The target is the flagellar protein FlgN from Desulfovibrionales.

Target sequence: MQQSIFDALHRQAQGTELLCMLLQEEYALLRAGRPDHVAGLEMSIQELIRQLVRERECMRRLLNGWGYAGLNDFVGRVDGPSADNFLLWRRKLADWEQDCARQATMNADLAMAMWKQSGQLLSHFQNQVAPRERNTYTAKGSWHNRPSTAALVRGRL

Starting minibinder: DEAVAELARELLSLAESSDSDSPPSDDLVSELKKKFVKALRENPNPESNVELLKAFLRVVFGPRARD

Here is the predicted structure of the unmutated complex.
């Protein structure tokens, strides 16, 4: 009973630490001006988030199947010889979730600043060549509509 | 590129030799995470990077690792 809940918590914590490590790397690549490397890394980040969301849903169903309302309910009832290890990993997960959220916000802010700088440069070029040219880079911004990594991380809670 | 291939071979070897009921030690998982980040830093190819992530998750999460 408690072992399967612990295994799910342990997997979630391990994956969340990896997510934090990837977000730290994304920040470094953004600062280094390596957009091709950032795009490749972002695909892995999105896949990892998708897996962590599925793992969280699986853990919630497992908890509900054993009669717990959620992880906090289970934490309030855990006792016996494995309780200390469970609480340790619960704390690790919480700390890493906070680190992920903080890092994702930093990454989003940096990416937004870089995007504004690129738009300002594009606007300057448009004014020099043809102020009324309608077929410039402004045609499609569909990738702007994707949820930010920060929003996806927070939605896991 | 060479870092990606080396890690993929290591992950495949671990998946074939590991007990499906026994997850890898936390120390091994920590080392694999570091190797994974290094491989992604050095290789911008998104398709191979996603496949490498899936291989990593199969080793760390076992057979239930989401595909």
């Amino acid at each position: 009973m408690q072992q399967s809940i612990f295994d799910a918590l342990h997997r979630q914590a391990q994956g969340t630490e990896l997510l934090c490590m990837l977000l730290q790397e994304e920040y470094a690549l953004l600062r280094a001006g390596r957009p091709d490397h950032v795009a490749g890394l972002e695909m892995s980040i999105q896949e990892l988030i998708r897996q962590l969301v599925r793992e969280r849903e699986c853990m919630r169903r497992l908890l509900n199947g054993w009669g717990y309302a959620g992880l906090n309910d289970f934490v309030g009832r855990v006792d016996g010889p494995s309780a200390d290890n469970f609480l340790l990993w619960r704390r690790k997960l919480a700390d890493w979730e906070q680190d992920c959220a903080r890092q994702a916000t930093m990454n989003a802010d940096l990416a937004m600043a870089m995007w504004k700088q690129s738009g300002q440069l594009l606007s300057h070029f448009q004014n020099q060549v043809a102020p009324r040219e309608r077929n410039t880079y402004t045609a499609k911004g569909s990738w702007h509509n994707r949820p930010s990594t920060a929003a996806l991380v927070r939605g896991r809670l | 590129d060479e870092a990606v291939a080396e890690l993929a071979r290591e992950l495949l070897s671990l998946a074939e030799s590991s007990d499906s009921d026994s997850p890898p030690s936390d120390d091994l998982v920590s080392e694999l995470k570091k190797k994974f980040v290094k491989a992604l830093r050095e290789n911008p190819n998104p398709e191979s990077n996603v496949e490498l992530l899936k291989a990593f998750l199969r080793v760390v999460f076992g057979p239930r690792a989401r595909d």

Every structure and binding outcome here is computed rather than measured.

We begin with K33R. Lys33, in the binder's second helix, hydrogen-bonds to the target's Gln14, forms a salt bridge with Glu17, and rests against Leu18 and Met21. If we skip this substitution, do we miss a better binder?

Prediction: Yes, it binds better, and K33R becomes the incumbent. Arg33 keeps the salt bridge and lies along the target's Glu17, Leu18 and Met21, though it lets go of Gln14. Its longer side chain may cover this partly greasy patch more comfortably.

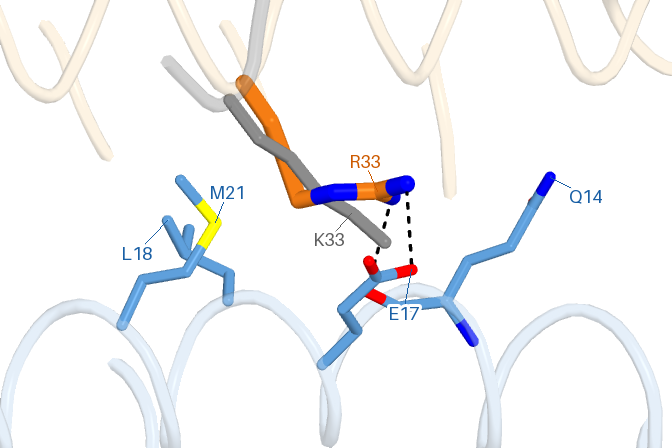
K33R beside the target's Gln14, Glu17, Leu18 and Met21, with the old side chain gray, the new one orange and target residues blue. Only one of the repeated predictions is pictured each time, with dashes for its possible hydrogen bonds; the text goes by what most predictions agree on, which may be fewer bonds.

Now consider L53I/L57I/F61R, all in the binder's third helix. Leu53 sits against the target's Ser44, Glu47 and Leu48, Leu57 against Leu48 and Gln51, and Phe61 against Arg11, Gln51 and Glu55. Is the change favourable?

Prediction: No, it is strongly unfavourable. Both isoleucines keep the leucines' partners. Arg61 hydrogen-bonds to the target's Gln51 and pairs with Glu55, but also lies near Arg11 and Arg54. Charge repulsion or the isoleucines' different shape could be responsible; this design cannot separate them.

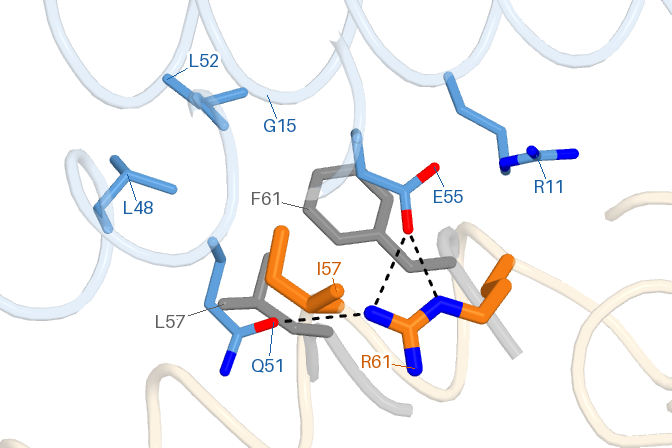
F61R and L57I with the target's Arg11, Gly15, Leu48, Gln51, Leu52 and Glu55.

L53V on its own shortens the leucine that meets the target's Ser44, Glu47 and Leu48. How does it stack up against the incumbent?

Prediction: Far behind. No reliable bound arrangement emerges, so there are no new contacts to inspect. Valine may fit poorly among the binder's present side chains, which need not hold in other surroundings.

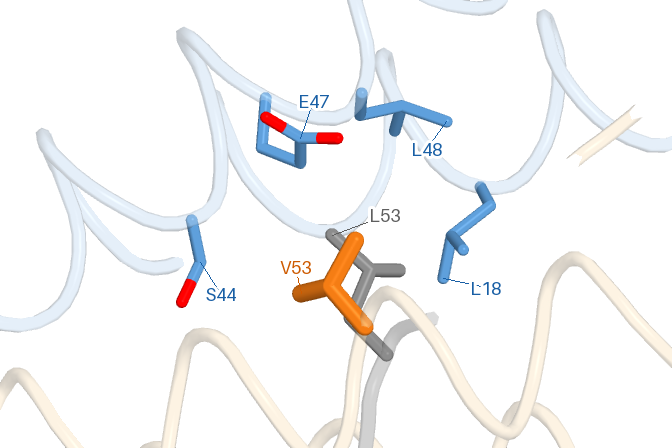
L53V with the target's Leu18, Ser44, Glu47 and Leu48.

F36A removes a ring in the binder's second helix that presses on the target's Leu18 and Leu22. Would that make binding worse or better?

Prediction: Better, and F36A joins K33R in the incumbent. Ala36 makes no lasting contact, but the binder's Val37 and Leu40 now reach the target's Leu22, and its Arg41 reaches Leu29, while a few contacts elsewhere lapse. The ring may have been keeping its neighbours from settling onto the target.

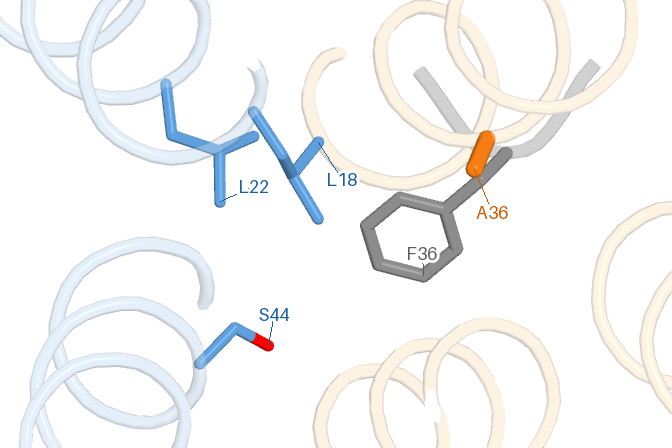
F36A with the target's Leu18, Leu22 and Ser44.

At the binder's C terminus, Asp67 only grazes the target's Arg54. What does D67Q do to binding?

Prediction: Nothing notable, and the incumbent stays. Gln67 finds no steady partner, and the binder's Arg64 loses its salt bridge to the target's Glu55. Neither interaction seems to contribute much.

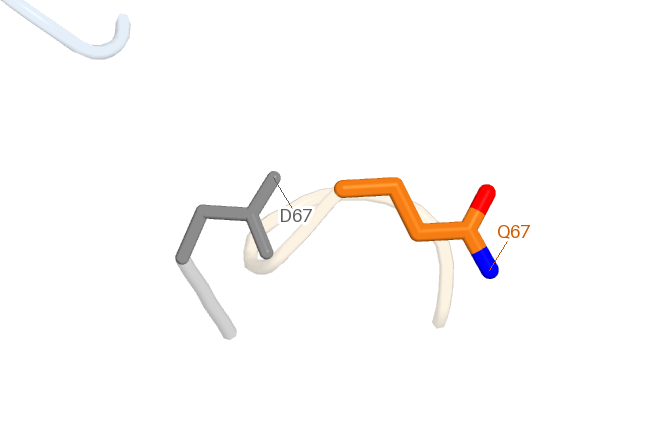
D67Q, with the old binder laid onto the new pose and no target residue close enough to draw.

Asn49, in the binder's third helix, hydrogen-bonds through its backbone to the target's Ser44. Does N49M make the binder bind better?

Prediction: No, it binds far worse. The model cannot place this design with confidence. Methionine has the same backbone groups, so the old bond does not explain the loss; asparagine's compact, polar side chain may matter.

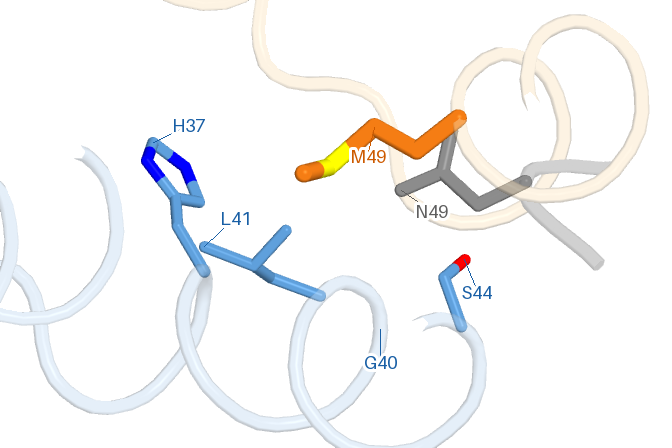
N49M with the target's His37, Gly40, Leu41 and Ser44.

V37F enlarges a binder residue that nestles against the target's Met21, Leu22 and Glu25. Would leaving it out cost us a better binder?

Prediction: No, binding declines sharply. The complex has no well-defined arrangement. A ring probably needs more room than this site offers, even though the nearby methionine and leucine suit its chemistry.

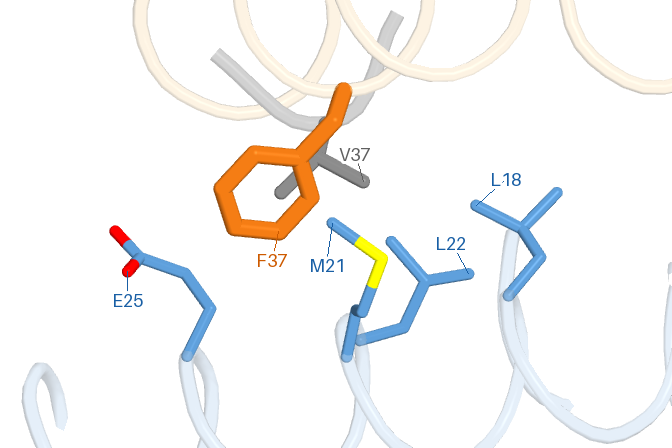
V37F with the target's Leu18, Met21, Leu22 and Glu25.

Phe56, in the binder's third helix, leans on the target's Leu18. Is F56L a favourable substitution?

Prediction: No, it is very unfavourable. The binder's placement becomes uncertain. Leucine is hydrophobic too, so the ring's size or flat shape is the likelier requirement.

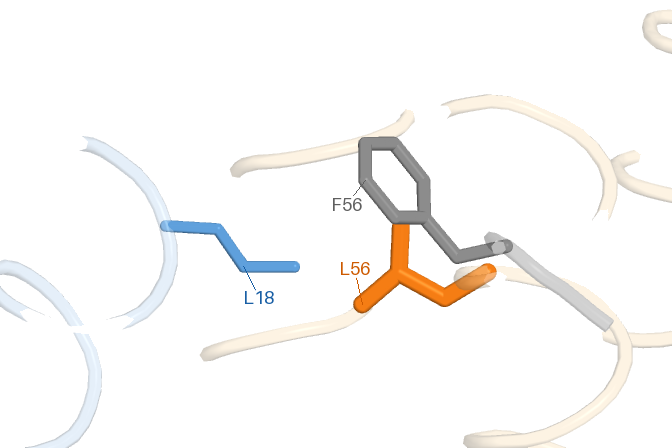
F56L with the target's Leu18.

F56M offers a longer, more flexible replacement for that same ring against the target's Leu18. Where does it stand relative to the incumbent?

Prediction: Well behind. Again no convincing complex forms. Together, the two variants suggest that greasiness is insufficient here, and that the ring fills space at the interface or braces the binder's own helices.

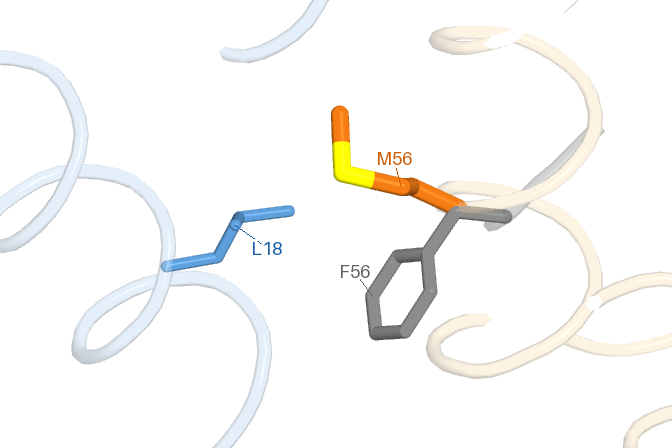
F56M with the target's Leu18.

Next comes R33Y/R41A/L57Y. The binder's Arg33 covers the target's Glu17, Leu18 and Met21, with a salt bridge to Glu17. Arg41 pairs with Glu25 and touches Leu29, while Leu57 meets Leu48 and Gln51. Would binding be worse or better?

Prediction: Much worse. Both tyrosines keep their predecessors' neighbours, and Tyr33 hydrogen-bonds to the backbone of the target's Gln14. Ala41 still touches Glu25, but the salt bridges of both arginines are gone. The binder's Phe61 also shifts from the target's Gln51 and Glu55 toward Gln14 and Gly15. Lost charges and added bulk are both plausible causes.

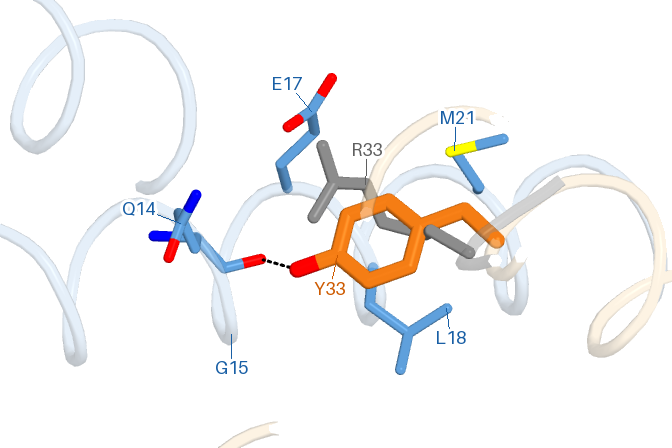
R33Y with the target's Gln14, Gly15, Glu17, Leu18 and Met21.

In the binder, Val29 brushes the target's Gln14, while the backbones of Glu42 and Asn49 hydrogen-bond to its His37 and Ser44, respectively. What does V29L/E42M/N49T do to binding?

Prediction: It weakens binding greatly. No dependable pose is found. Replacing Asn49 is a reasonable suspect after N49M, but the other substitutions could share the blame.

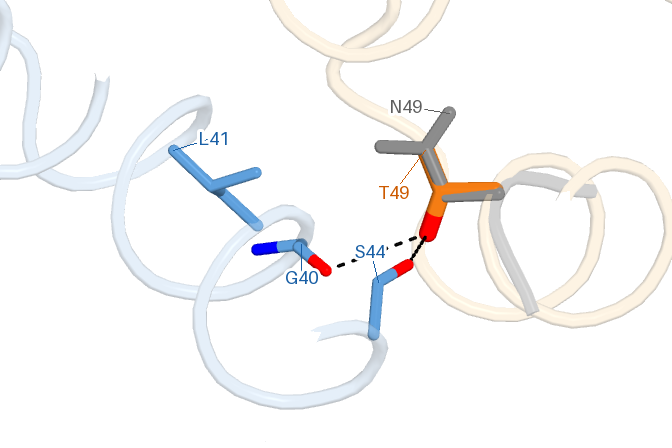
N49T with the target's Gly40, Leu41 and Ser44.

R33L puts a shorter, branched hydrocarbon in place of the arginine that pairs with the target's Glu17 and spans Leu18 and Met21. Does it bind better?

Prediction: No, binding falls steeply. Leu33 reaches only the target's Leu18. The binder's Asp26 also loses its hydrogen bond to the target's Gln14, and its Lys54 leaves Glu47. Leucine may lack the reach to cover the patch; the cost of losing the charge is not isolated.

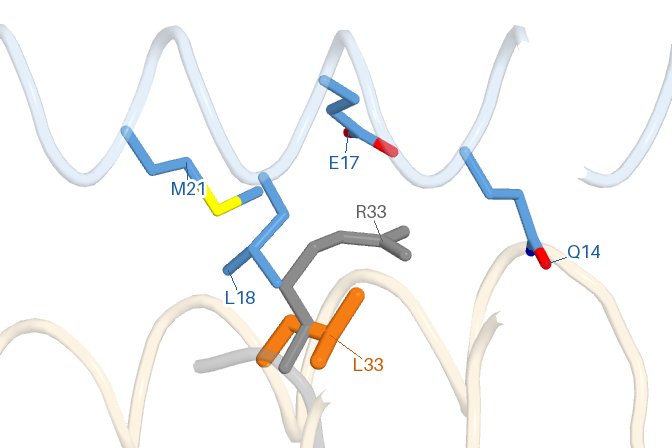
R33L with the target's Gln14, Glu17, Leu18 and Met21.

N49A trims the binder's Asn49, whose backbone bonds to the target's Ser44, down to a methyl side chain. If we drop it, do we miss an improvement?

Prediction: No, it binds far less well. Ala49 only skims the target's Gly40 and Ser44, although the binder's Leu40 gains contact with Ser44. Since both alanine and methionine fare poorly, asparagine's particular size and polar amide appear to matter.

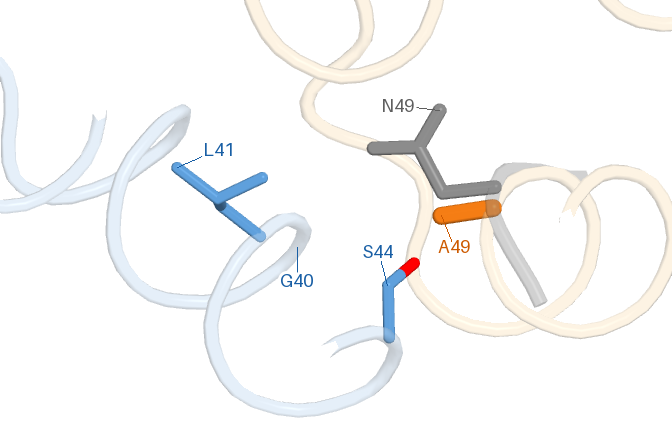
N49A with the target's Gly40, Leu41 and Ser44.

P46A/L53T/R64E runs along the binder's third helix. Pro46 touches the target's Met43, Leu53 meets Ser44, Glu47 and Leu48, and Arg64 pairs with Glu55 and touches Cys58. Is this combination favourable?

Prediction: It is neutral, and we keep the incumbent. Ala46 still meets the target's Met43, Thr53 gives up Glu47 and Leu48 but hydrogen-bonds to Ser44, and Glu64 hardly reaches Glu55. The binder's Arg33 and Asn49 gain hydrogen bonds to the target's backbone at Gln14 and Gly40. Gains may offset losses, and Leu53 is evidently replaceable in some settings.

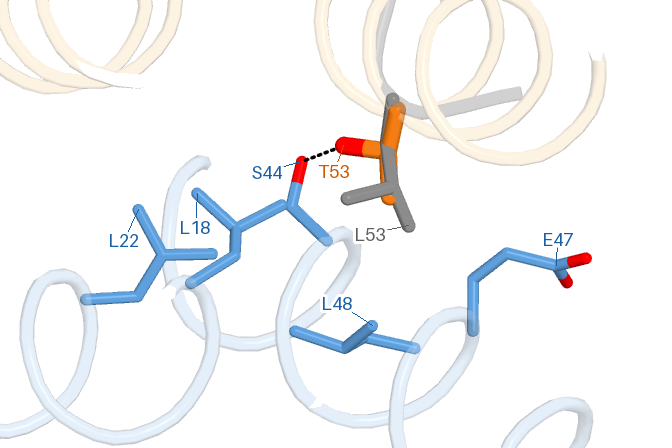
L53T with the target's Leu18, Leu22, Ser44, Glu47 and Leu48.

R33Q/V50M/R64L replaces the binder arginines paired with the target's Glu17 and Glu55, along with the valine against its Met43 and Glu47. How does this design compare with the incumbent?

Prediction: It trails by a wide margin. Gln33 touches the target's Leu18 and Met21 and bonds to the Gln14 backbone, but leaves Glu17. Met50 keeps valine's partners, and Leu64 makes only glancing contacts. The binder's Asn49 also loses its bond to the target's Ser44, and its Leu57 loses Leu48. Poorer coverage at position 33 or crowding at 50 could contribute.

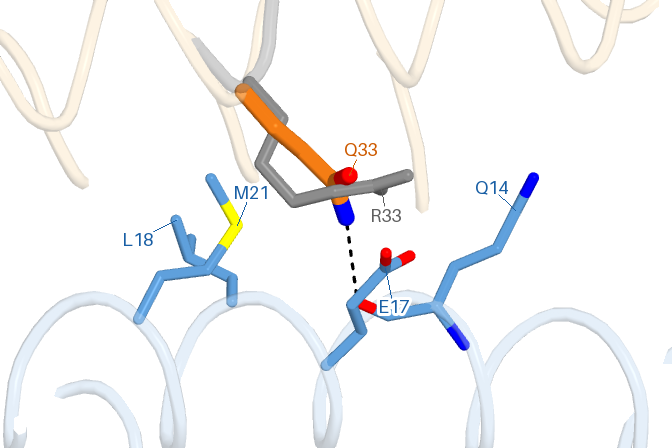
R33Q with the target's Gln14, Glu17, Leu18 and Met21.

R33A/R64M/A65I also removes the binder arginines paired with the target's Glu17 and Glu55, and enlarges an alanine that just reaches its Gln51. Would it bind worse or better?

Prediction: Worse. Ala33 scarcely meets the target's Leu18 and Met21, while Met64 settles against Arg11 and Ile65 against Gln51. These new contacts may not repay the coverage lost at position 33, though no substitution is isolated.

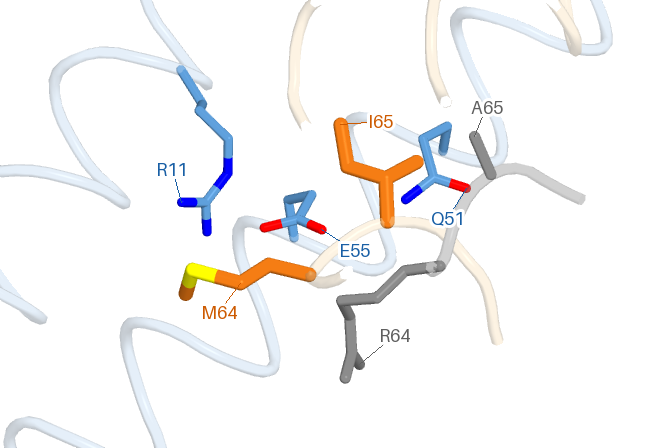
R64M and A65I with the target's Arg11, Gln51 and Glu55, the old binder laid onto the new pose.

R33M places an uncharged, unbranched chain where the binder's arginine meets the target's Glu17, Leu18 and Met21. What happens to binding?

Prediction: It holds about steady, and Arg33 stays in the incumbent. Met33 touches the same residues without a salt bridge, and the binder's Asp26 regains contact with the target's Trp89. Set beside R33L, this suggests that reach and flexibility matter more here than charge.

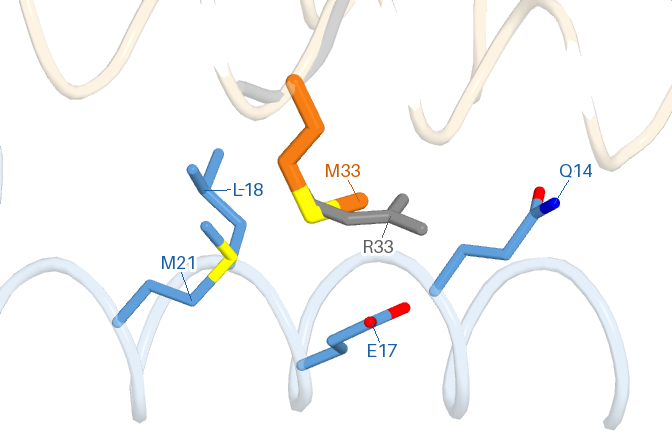
R33M with the target's Gln14, Glu17, Leu18 and Met21.

Now take A3P/L53V/L57N. Ala3, in the binder's first helix, has no lasting target contact. Leu53 meets the target's Ser44, Glu47 and Leu48, and Leu57 meets Leu48 and Gln51. Does this design bind better?

Prediction: Yes, binding goes up, and all three substitutions enter the incumbent. Pro3 stays clear of the target, Val53 keeps leucine's partners, and Asn57 retains only Gln51, a fellow polar amide. The binder's Asp26 reaches the target's Trp89, its Leu40 reaches Ser44, and its Arg33 bonds to the Gln14 backbone, while contacts made by its Val37, Arg41 and Glu42 thin out.

Recall that L53V alone did badly while Phe36 was present. With smaller residues at 36 and 57, the binder may seat differently and accommodate valine, but no single substitution can claim the gain.

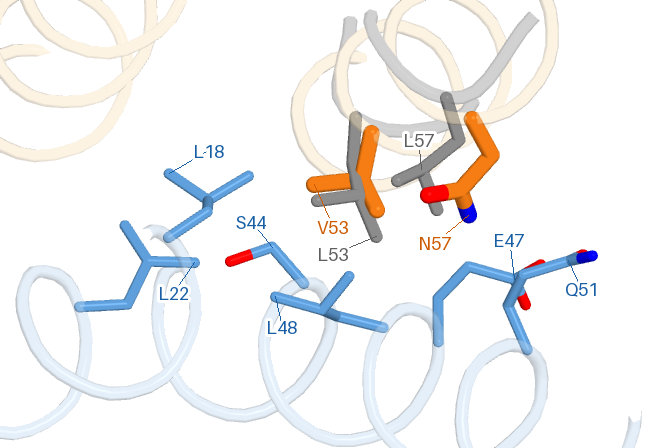
L53V and L57N with the target's Leu18, Leu22, Ser44, Glu47, Leu48 and Gln51.

Consider D1S/V29L/N49M. The binder's Asp1 has no steady partner, Val29 rests on the target's Gln14, and Asn49 now hydrogen-bonds to the backbone of its Gly40. Would setting this design aside mean missing a better binder?

Prediction: No, binding declines. Ser1 remains free and Leu29 still meets the target's Gln14. Met49 touches Gly40 and bonds through its backbone to Ser44, but cannot supply asparagine's amide. The binder's Leu40 also leaves the target's Leu22 and Ser44. The result fits a preference for Asn49, without isolating it.

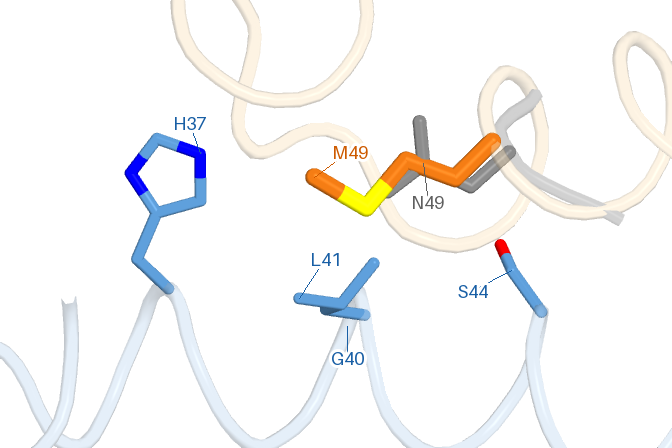
N49M with the target's His37, Gly40, Leu41 and Ser44.

The best design overall carries A3P/K33R/F36A/L53V/L57N. It is predicted to bind far better than the starting binder, with a confidently modelled interface.

Final sequence: DEPVAELARELLSLAESSDSDSPPSDDLVSELRKKAVKALRENPNPESNVELVKAFNRVVFGPRARD

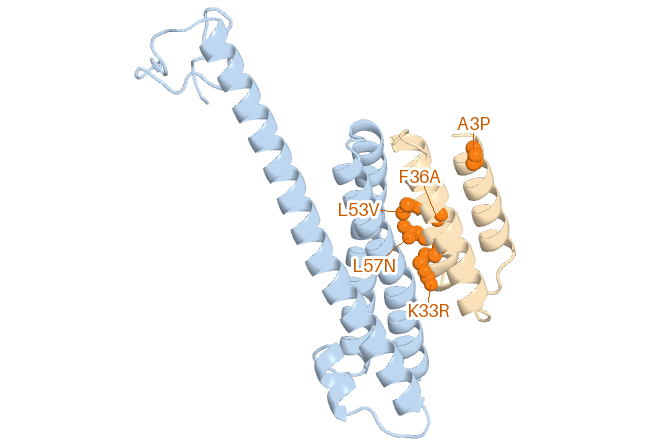
The whole final complex, with the target pale blue, the binder pale orange and side chains that differ from the start as orange spheres.

So what does FlgN want from a binder? The predictions favour close packing by the binder's second and third helices. At position 33 they favour a long, unbranched side chain across the target's Glu17, Leu18 and Met21: arginine, or about equally methionine. They favour alanine over phenylalanine at 36, with Leu40 reaching the target's Leu22, a compact valine at 37, phenylalanine at 56 against the target's Leu18, and asparagine at 49 beside its Gly40 and Ser44. The binder's Val53 and Asn57 are favoured as part of a combination.

Around these, the binder's Asp26 hydrogen-bonds to the target's His10 and Gln14, its Arg41 pairs with Glu25, and its Phe61 meets Arg11, Gln51 and Glu55, though none is changed alone. Binder positions 64 and 67 appear tolerant. The predictions argue against leucine at 33, a ring at 37, leucine or methionine at 56, and replacing Asn49, and they caution against judging position 53 apart from its neighbours.